# A minibinder against a Streptomyces DUF190 protein

The target was a DUF190 domain-containing protein from Streptomyces: MSFHTREAVRLTVMLDDTDTWHHKPMCSEIVHRAHRAGLAGASIFHGMEGFGGRQVVHTTRLLSMADDLPVAVVVVDTEEHVEAFLPRLEELGIEGLITVEPVRVVCFGDERAPER

The starting design was a minibinder of 73 residues: SKKINLDIIIFKPKELDEKEKEELKQKVLEIAKKYNLKIEGLGFQGPNQLIVIMVPNESDLDKIIEIFAKELS

Predicted complex (target, then binder):
Amino acid sequence: MSFHTREAVRLTVMLDDTDTWHHKPMCSEIVHRAHRAGLAGASIFHGMEGFGGRQVVHTTRLLSMADDLPVAVVVVDTEEHVEAFLPRLEELGIEGLITVEPVRVVCFGDERAPER
Amino acid sequence: SKKINLDIIIFKPKELDEKEKEELKQKVLEIAKKYNLKIEGLGFQGPNQLIVIMVPNESDLDKIIEIFAKELS
Repeated sequence: MSFHTREAVRLTVMLDDTDTWHHKPMCSEIVHRAHRAGLAGASIFHGMEGFGGRQVVHTTRLLSMADDLPVAVVVVDTEEHVEAFLPRLEELGIEGLITVEPVRVVCFGDERAPER
Repeated sequence: SKKINLDIIIFKPKELDEKEKEELKQKVLEIAKKYNLKIEGLGFQGPNQLIVIMVPNESDLDKIIEIFAKELS
């Protein structure tokens, strides 16, 4: 399968799954704002997946949280796009941890928009 | 040899439904188990992009690329 590599950043926003913005889930609002800002997209990680109440999974810090642990919203995009997005994120008054980390990205497949 | 943050993005040519998304996630988890790769996070960015967050390590980037290029063929 063809691939290419590039430099990017990973934006991570740690939230409680009960956090809201105007009576809607905060994670949903972040995803909506990311879409309006033209970001590649956003992923929502719930601590319930692979969670440590079962002996089977203690695989990552994002997946090893308790039942009532926070949600993570993750965006992988260019530094330019993420930096331009931060003010839209700051407007939400998020008190959880927000990180921007440099990453090397390996992309498999065609980045073009999917055909119908 | 310095640890790097490595993410893998798998682009599908069509939008995936929830069953297809789950199948792709399970395929990636099976690859990781087969080759003893450690994954920090796994989730979709949009309807056709699976993001695989690798645990930072000094592992051979070329080897990881070769594994996924082979297994995703």

The site lay across the target's β-sheet. The binder's first strand paired with target Arg104, Val106 and Phe108, while its second and third strands met the region around target Ser43, Phe45 and Arg10. Its second helix covered target Met1, Phe3 and Phe108, and a loop reached the target's C-terminal tail.

All structures and shifts in binding described here were computed, not measured. Each step altered the incumbent, the best design up to that point. Residues belong to the binder unless marked as the target's.

## The paired strands and the neighbouring helix

Step 1 made F11N+Q45A+Q49K, and the modelled interface improved. On the first strand, Asn11 gave up the phenylalanine's contact with target Cys107 but added a hydrogen bond to the backbone of target Phe108. Ala45 lost the glutamine's bond to the backbone of target Val76, and position 49 still only grazed target Ala40. The new hydrogen bond may have helped, although no change was isolated. This design became the incumbent.

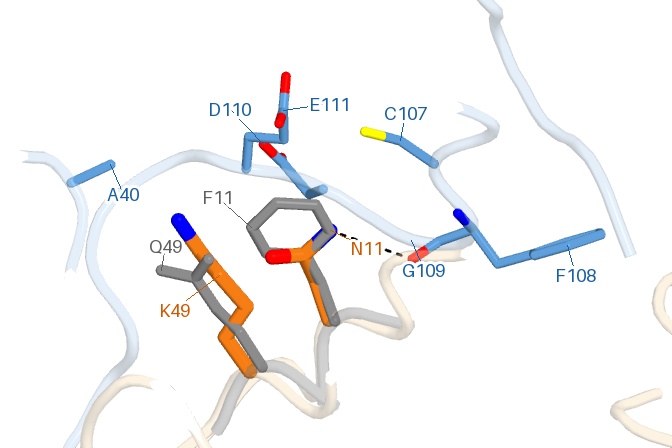
F11N and Q49K are shown near target Ala40 and Cys107 to Glu111, with old side chains gray, new ones orange and target residues blue. Throughout, dashed lines are the polar contacts of just the one model drawn; the discussion ignores those that don't recur across predictions.

Step 2, N5S+I65M+L72F, left the design far less likely to bind, by the model. Asn5 had held the approach to the first strand, while helix residues Ile65 and Leu72 had lain against target Met1, Phe3, Val106 and Phe108. The variant could not be placed reliably, so its contacts offered no explanation.

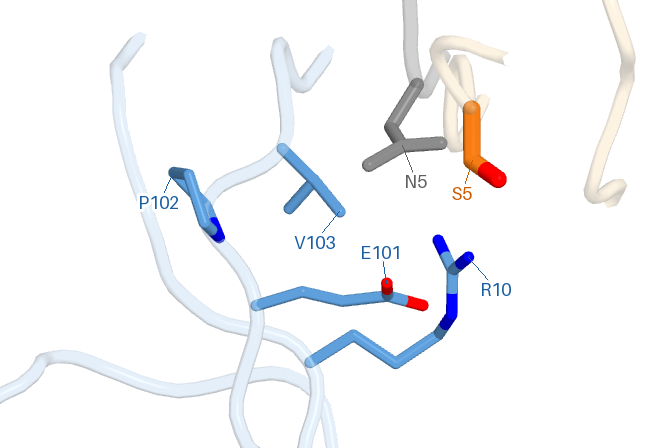
N5S is laid onto the earlier design's pose, beside target Arg10, Glu101, Pro102 and Val103.

Step 3 tried D7A, and predicted affinity was higher. Asp7 had formed a salt bridge with target Arg10. Alanine kept the strand pairing and touched target Val76, while Asn5 picked up a hydrogen bond to that arginine. A methyl group probably suited these valine-rich surroundings better than a carboxylate, which is costly to strip of water. Ala7 was carried forward.

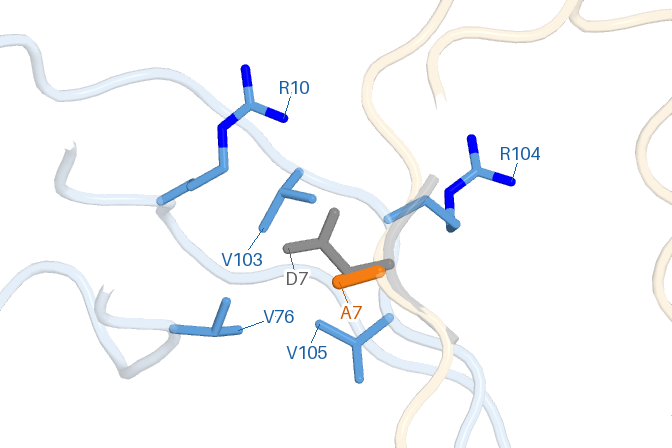
D7A is shown among target Arg10, Val76, Val103 and Val105.

With N5S+A7D+E40L in step 4, predicted binding was weaker. Asp7 regained its salt bridge but lost target Val76, and the shorter Ser5 lacked the asparagine's hydrogen bonds to target Arg10, Glu101 and Pro102. Leu40 reached target Gly53. Reversing the previous step plausibly contributed, and the incumbent stayed.

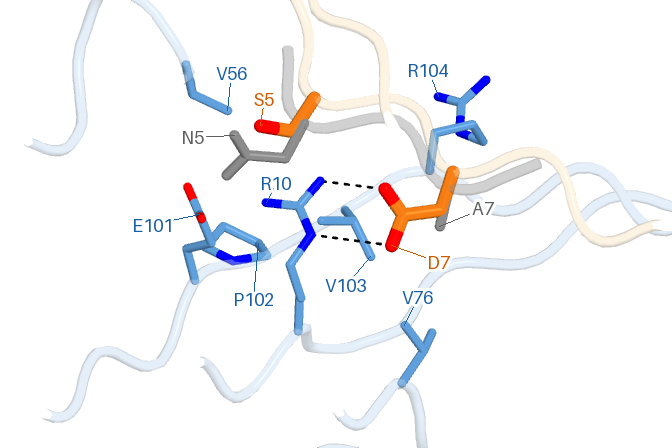
N5S and A7D appear with target Arg10, Val76 and Glu101 to Arg104.

## The face of the sheet

Step 5, G43A, was predicted to be tolerated, without gain. The added methyl on the second strand met target Phe45, but Ile53 lost contact with that ring, and the glycine's backbone bond to target Ser43 disappeared. This apparently even trade was not kept.

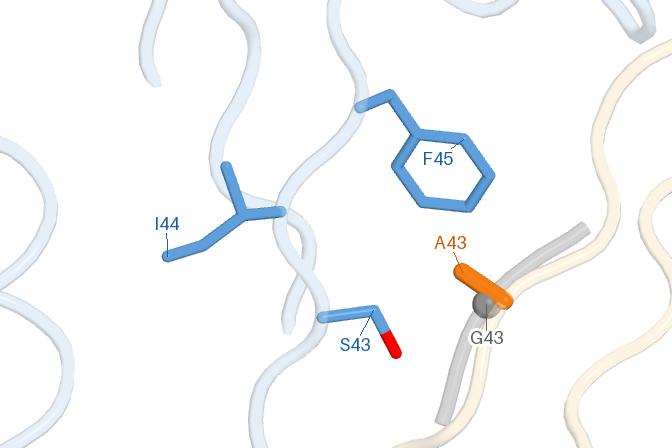
G43A is drawn beside target Ser43, Ile44 and Phe45.

In step 6, I8T+K38R+I51L, the modelled interface deteriorated. Thr8 touched target Val106 as well as Phe108, Leu51 reached target Val76, and position 38 no longer held a like charge near target Arg54. However, Asn5 lost its bonds to target Arg10 and Glu101. That loss, or a polar threonine among hydrophobic neighbours, may have outweighed the added contacts.

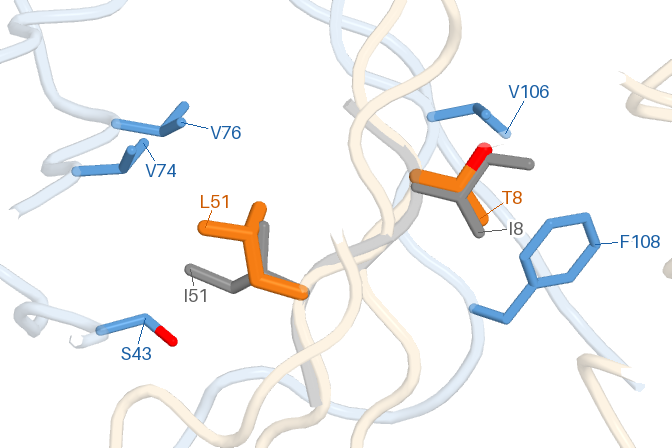
I8T and I51L are shown with target Val74, Val76, Val106 and Phe108.

Step 7 combined A7S+E40R+A45G and was predicted to be severely damaging. Ser7 no longer touched target Val76, and Gly45 lost the packing against target Gly41 and Ala42, while Arg40 stayed peripheral. Both alanines may have supplied useful close packing, though the blame could not be divided.

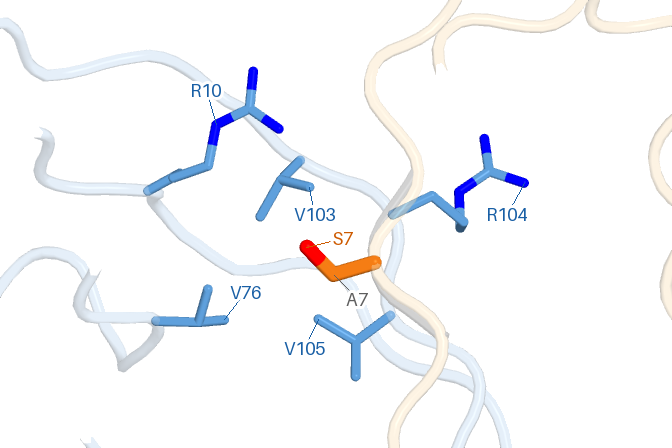
A7S appears among target Arg10, Val76 and Val103 to Val105.

Step 8 took I51L alone, and predicted affinity was essentially unchanged. On the third strand, isoleucine had only brushed target Ser43, whereas leucine rested against target Val76. The incumbent stayed, but the result suggested that the loss in step 6 involved the other changes.

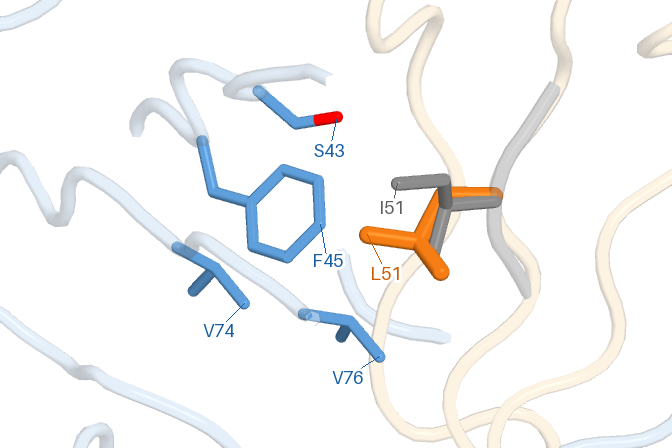
I51L is shown near target Ser43, Phe45, Val74 and Val76.

After K25R+G41Y+E58Y in step 9, predicted binding was much weaker. Position 25 made no lasting contact in either form. Tyr41 reached target Phe45, Ala72 and Val74, but Ala7 lost target Val76 and Asn5 lost target Arg10, as though the ring had shifted the fit. Tyr58 also removed the second helix's salt bridge to target Arg104. Either disturbance could have been costly.

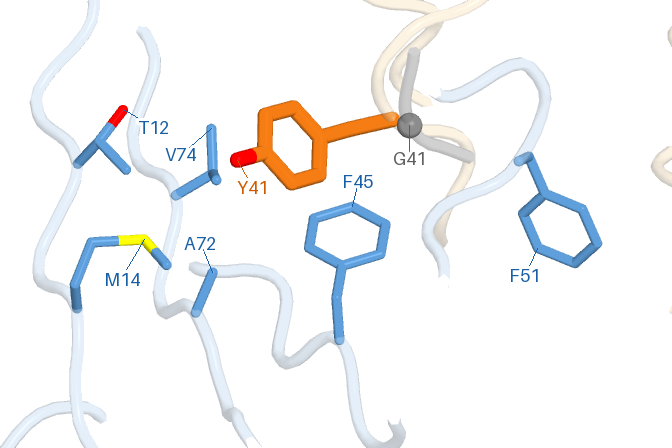
G41Y is drawn with target Phe45, Phe51, Ala72 and Val74.

Step 10 introduced I39W+A45L+N48Y, and the modelled interface deteriorated sharply. Trp39 lay against target Met48 to Gly50, and Leu45 packed against target Ser43 but lacked the backbone bond to it. Tyr48 lost target Pro114, and Asn5 lost its bonds to target Arg10 and Pro102. The extra bulk seemed to buy local contacts at the expense of established ones.

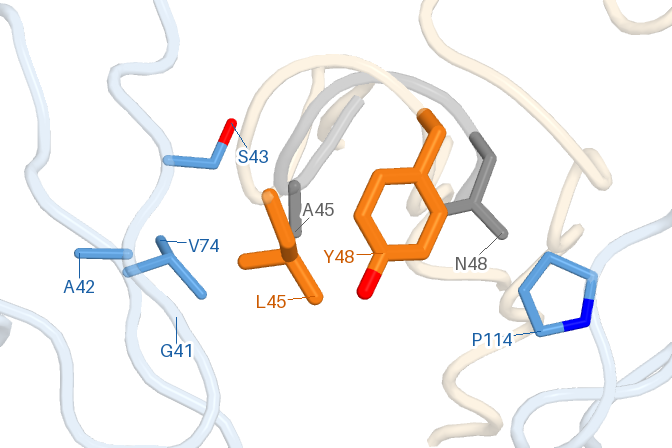
A45L and N48Y appear beside target Gly41, Ala42, Ser43 and Pro114.

## The helix end and the rim

Step 11, A69S, left predicted binding about level. Near the end of the second helix, serine added a hydrogen bond to the backbone of target Met1, while elsewhere Glu15 lost a salt bridge to target Arg116. A bond to a chain end may offer little over a bond to water. The change was not adopted.

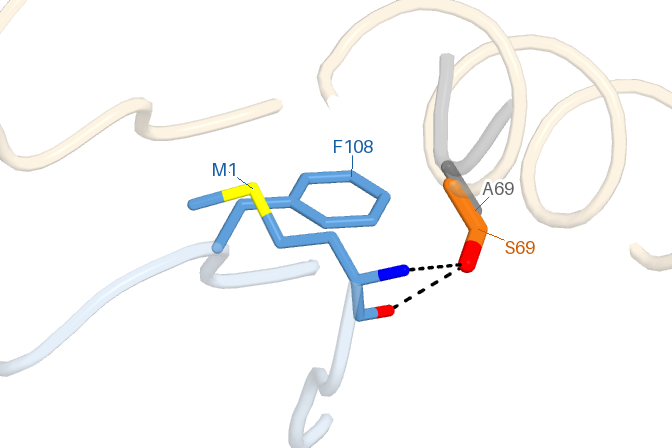
A69S is shown with target Met1 and Phe108.

In step 12, N5S+I39V+L72K was predicted to be tolerated, and the incumbent remained. Ser5 again lacked the asparagine's side-chain bonds, Val39 made no lasting contact, and Lys72 kept target Phe108 but released target Met1. A new salt bridge from Lys38 to target Glu49 may have compensated. Evidently the model did not require Asn5.

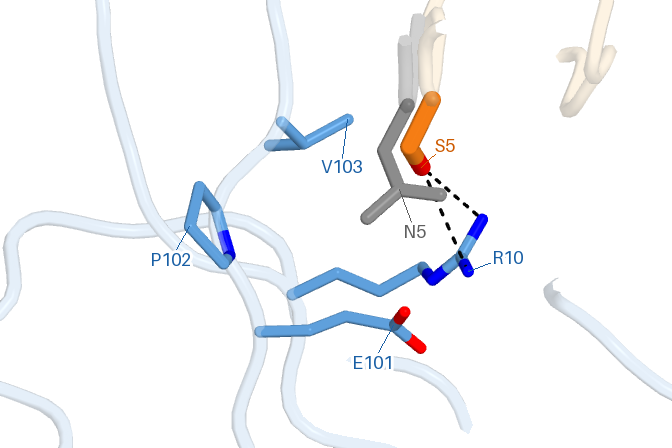
N5S is drawn beside target Arg10 and Glu101 to Val103.

Step 13, E40Q+S59K+A69S, made no appreciable difference to predicted affinity and was set aside. Gln40 only skimmed the target around Met48 and Phe51, as glutamate had, and position 59 remained out of contact. Ser69 repeated its extra bond, while Leu72 lost target Met1. These rim positions appeared to contribute little.

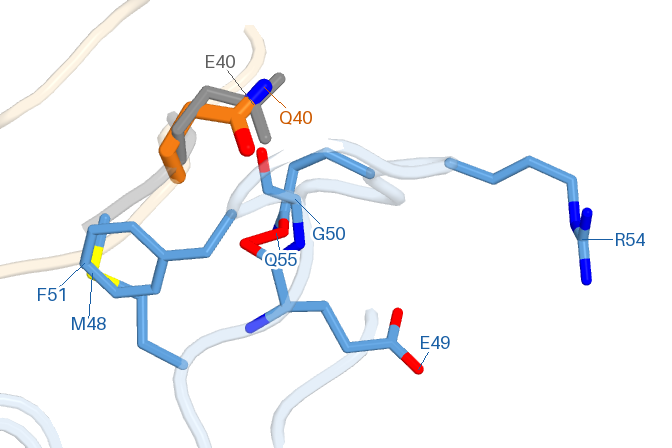
E40Q appears near target Met48 to Phe51 and Arg54.

With A69F in step 14, the design was about as likely to bind, by the model. Phenylalanine spread over target Met1, Phe3 and Phe108, but the backbone bond to that methionine was lost. The two effects may have cancelled, and Ala69 stayed.

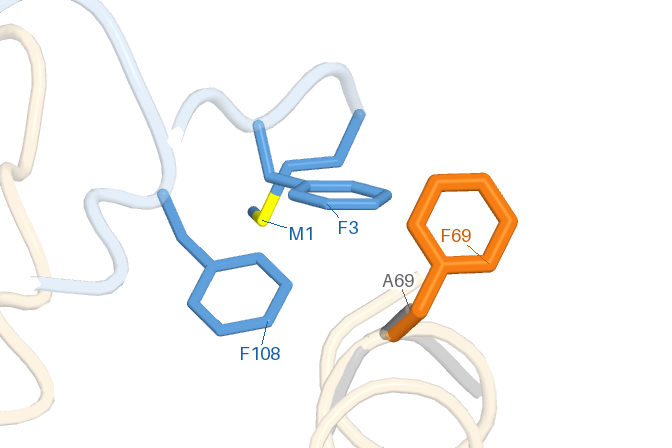
A69F is shown among target Met1, Phe3 and Phe108.

## Around target Arg10 and Val76

Step 15 tried A7D+L42M+A45M, and the modelled interface held level. Asp7 again exchanged target Val76 for the salt bridge to target Arg10, while Met42 hardly reached target Phe45. Met45, however, extended to target Val75 and Val76. Covering that surface from another direction may have offset the aspartate's cost. The incumbent was retained.

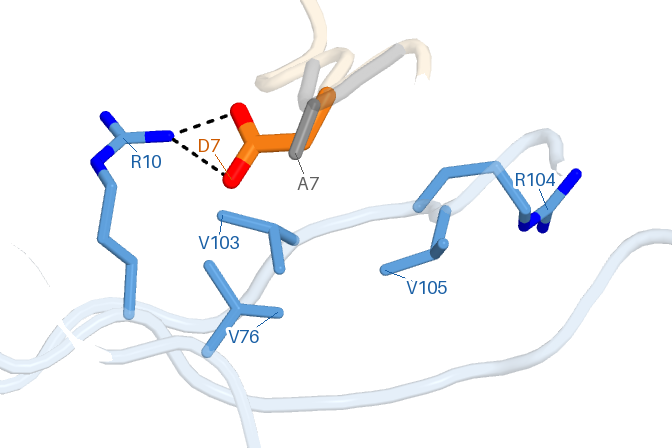
A7D is drawn with target Arg10, Val76 and Val103 to Val105.

Step 16, N5H, was predicted to be neutral and was not kept. Histidine can also donate and accept hydrogen bonds, and it preserved those to target Arg10 and Glu101. The bond to target Pro102 and the salt bridge from Glu58 to target Arg104 disappeared without an evident net cost.

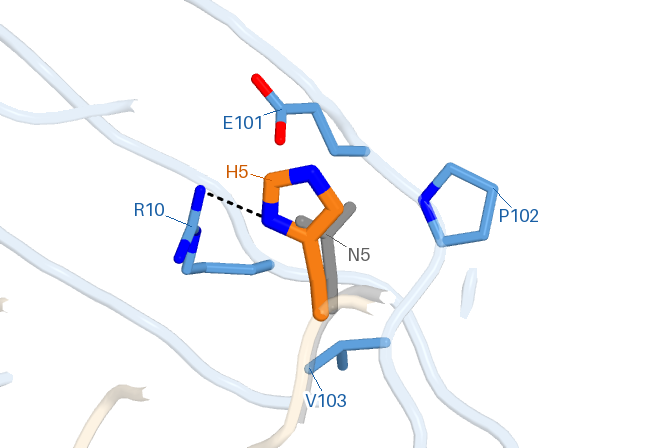
N5H appears beside target Arg10, Glu101, Pro102 and Val103.

Step 17 combined G43A+I51L+I53L, and predicted binding was stronger. Ala43 met target Phe45, Leu51 met target Val76, and Leu53 touched target Arg10 and Phe45. The first two changes had each been neutral alone, but Ala43 had then cost Ile53 its contact with the ring. Leucine's different branching perhaps let both residues share it. Since I53L was never tried alone, its own effect could not be separated from cooperation. All three entered the incumbent.

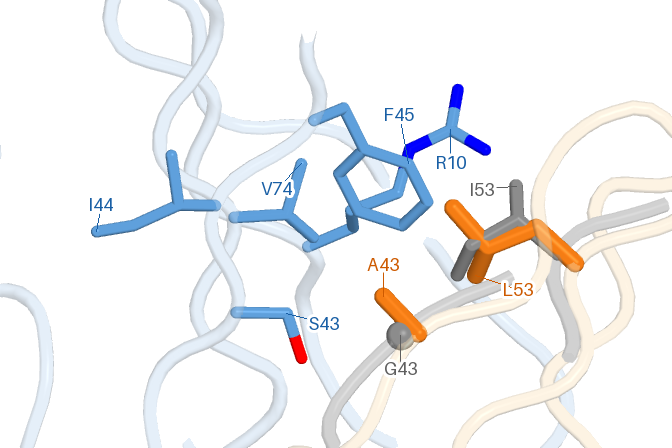
I53L and G43A are shown with target Arg10, Ser43, Phe45 and Val74.

## The second strand and the target's tail

In step 18, E15Y+F44Y+A45S, predicted affinity stayed about the same, and nothing was adopted. Tyr44 and Ser45 preserved the backbone bonds to target Ser43 and Ala42. Tyr15 kept target Pro114 but lost target Glu115 and Arg116, and neighbouring Pro13 and Lys14 also let go of the tail. Those contacts appeared dispensable.

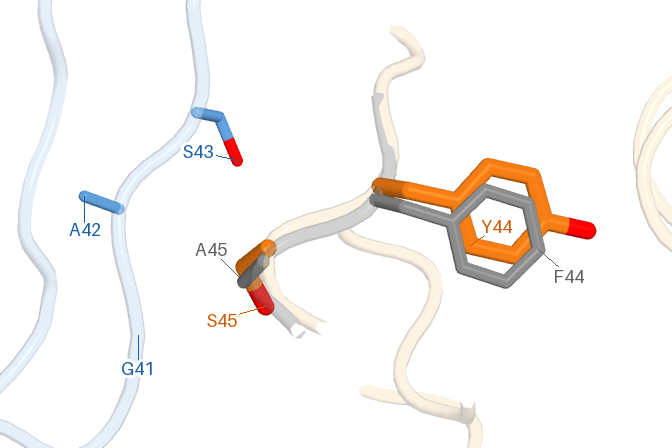
A45S and F44Y are drawn beside target Gly41, Ala42 and Ser43.

Step 19, I8V+E15R+L42A, was predicted to be tolerated but did not displace the incumbent. Val8 maintained hydrophobic contact with target Phe108, and position 42 remained marginal to target Phe45. Arg15 scarcely reached target Pro114, and the loop again released target Glu115, consistent with a tail that contributed little.

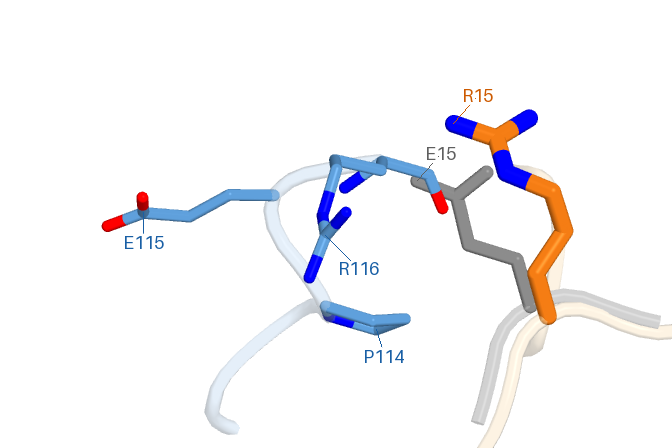
E15R appears with target Pro114, Glu115 and Arg116.

## The whole interface

The best design came from step 17 and carried D7A+F11N+G43A+Q45A+Q49K+I51L+I53L. Its predicted binding was far stronger than at the start, and its interface was modelled with confidence.

Its sequence was: SKKINLAIIINKPKELDEKEKEELKQKVLEIAKKYNLKIEGLAFAGPNKLLVLMVPNESDLDKIIEIFAKELS

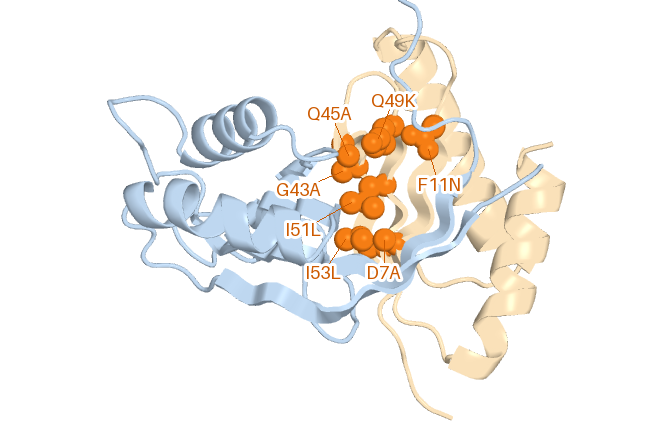
The final complex is shown with the target pale blue, the binder pale orange and the side chains that differ from the start as orange spheres.

The predictions favored a binder whose positions 5, 7, 9 and 11 paired through the backbone with target Arg104, Val106 and Phe108. Along that strand they favored a small nonpolar alanine at 7, and accepted asparagine or histidine at 5 and isoleucine or valine at 8. Asn11 belonged to an improving combination. Hydrophobic Ile65, Phe68 and Leu72 covered the patch around target Phe3 and Phe108, although their individual importance was not isolated.

On the sheet face, the predictions favored Ala43, Leu51 and Leu53 together, presenting aliphatic groups to target Phe45 and Val76. Alanine suited position 45, where serine and methionine also appeared in tolerated combinations. Positions 15, 42 and 69 were permissive.

The predictions disfavored combinations that placed polar side chains at 7 or 8 without compensation, glycine at 45, or large aromatics at 39, 41, 48 or 58, with the caution that these changes were judged in groups. An added salt bridge or ring contact did not by itself ensure higher predicted affinity. The gains came with modest side chains fitted around an intact strand pairing.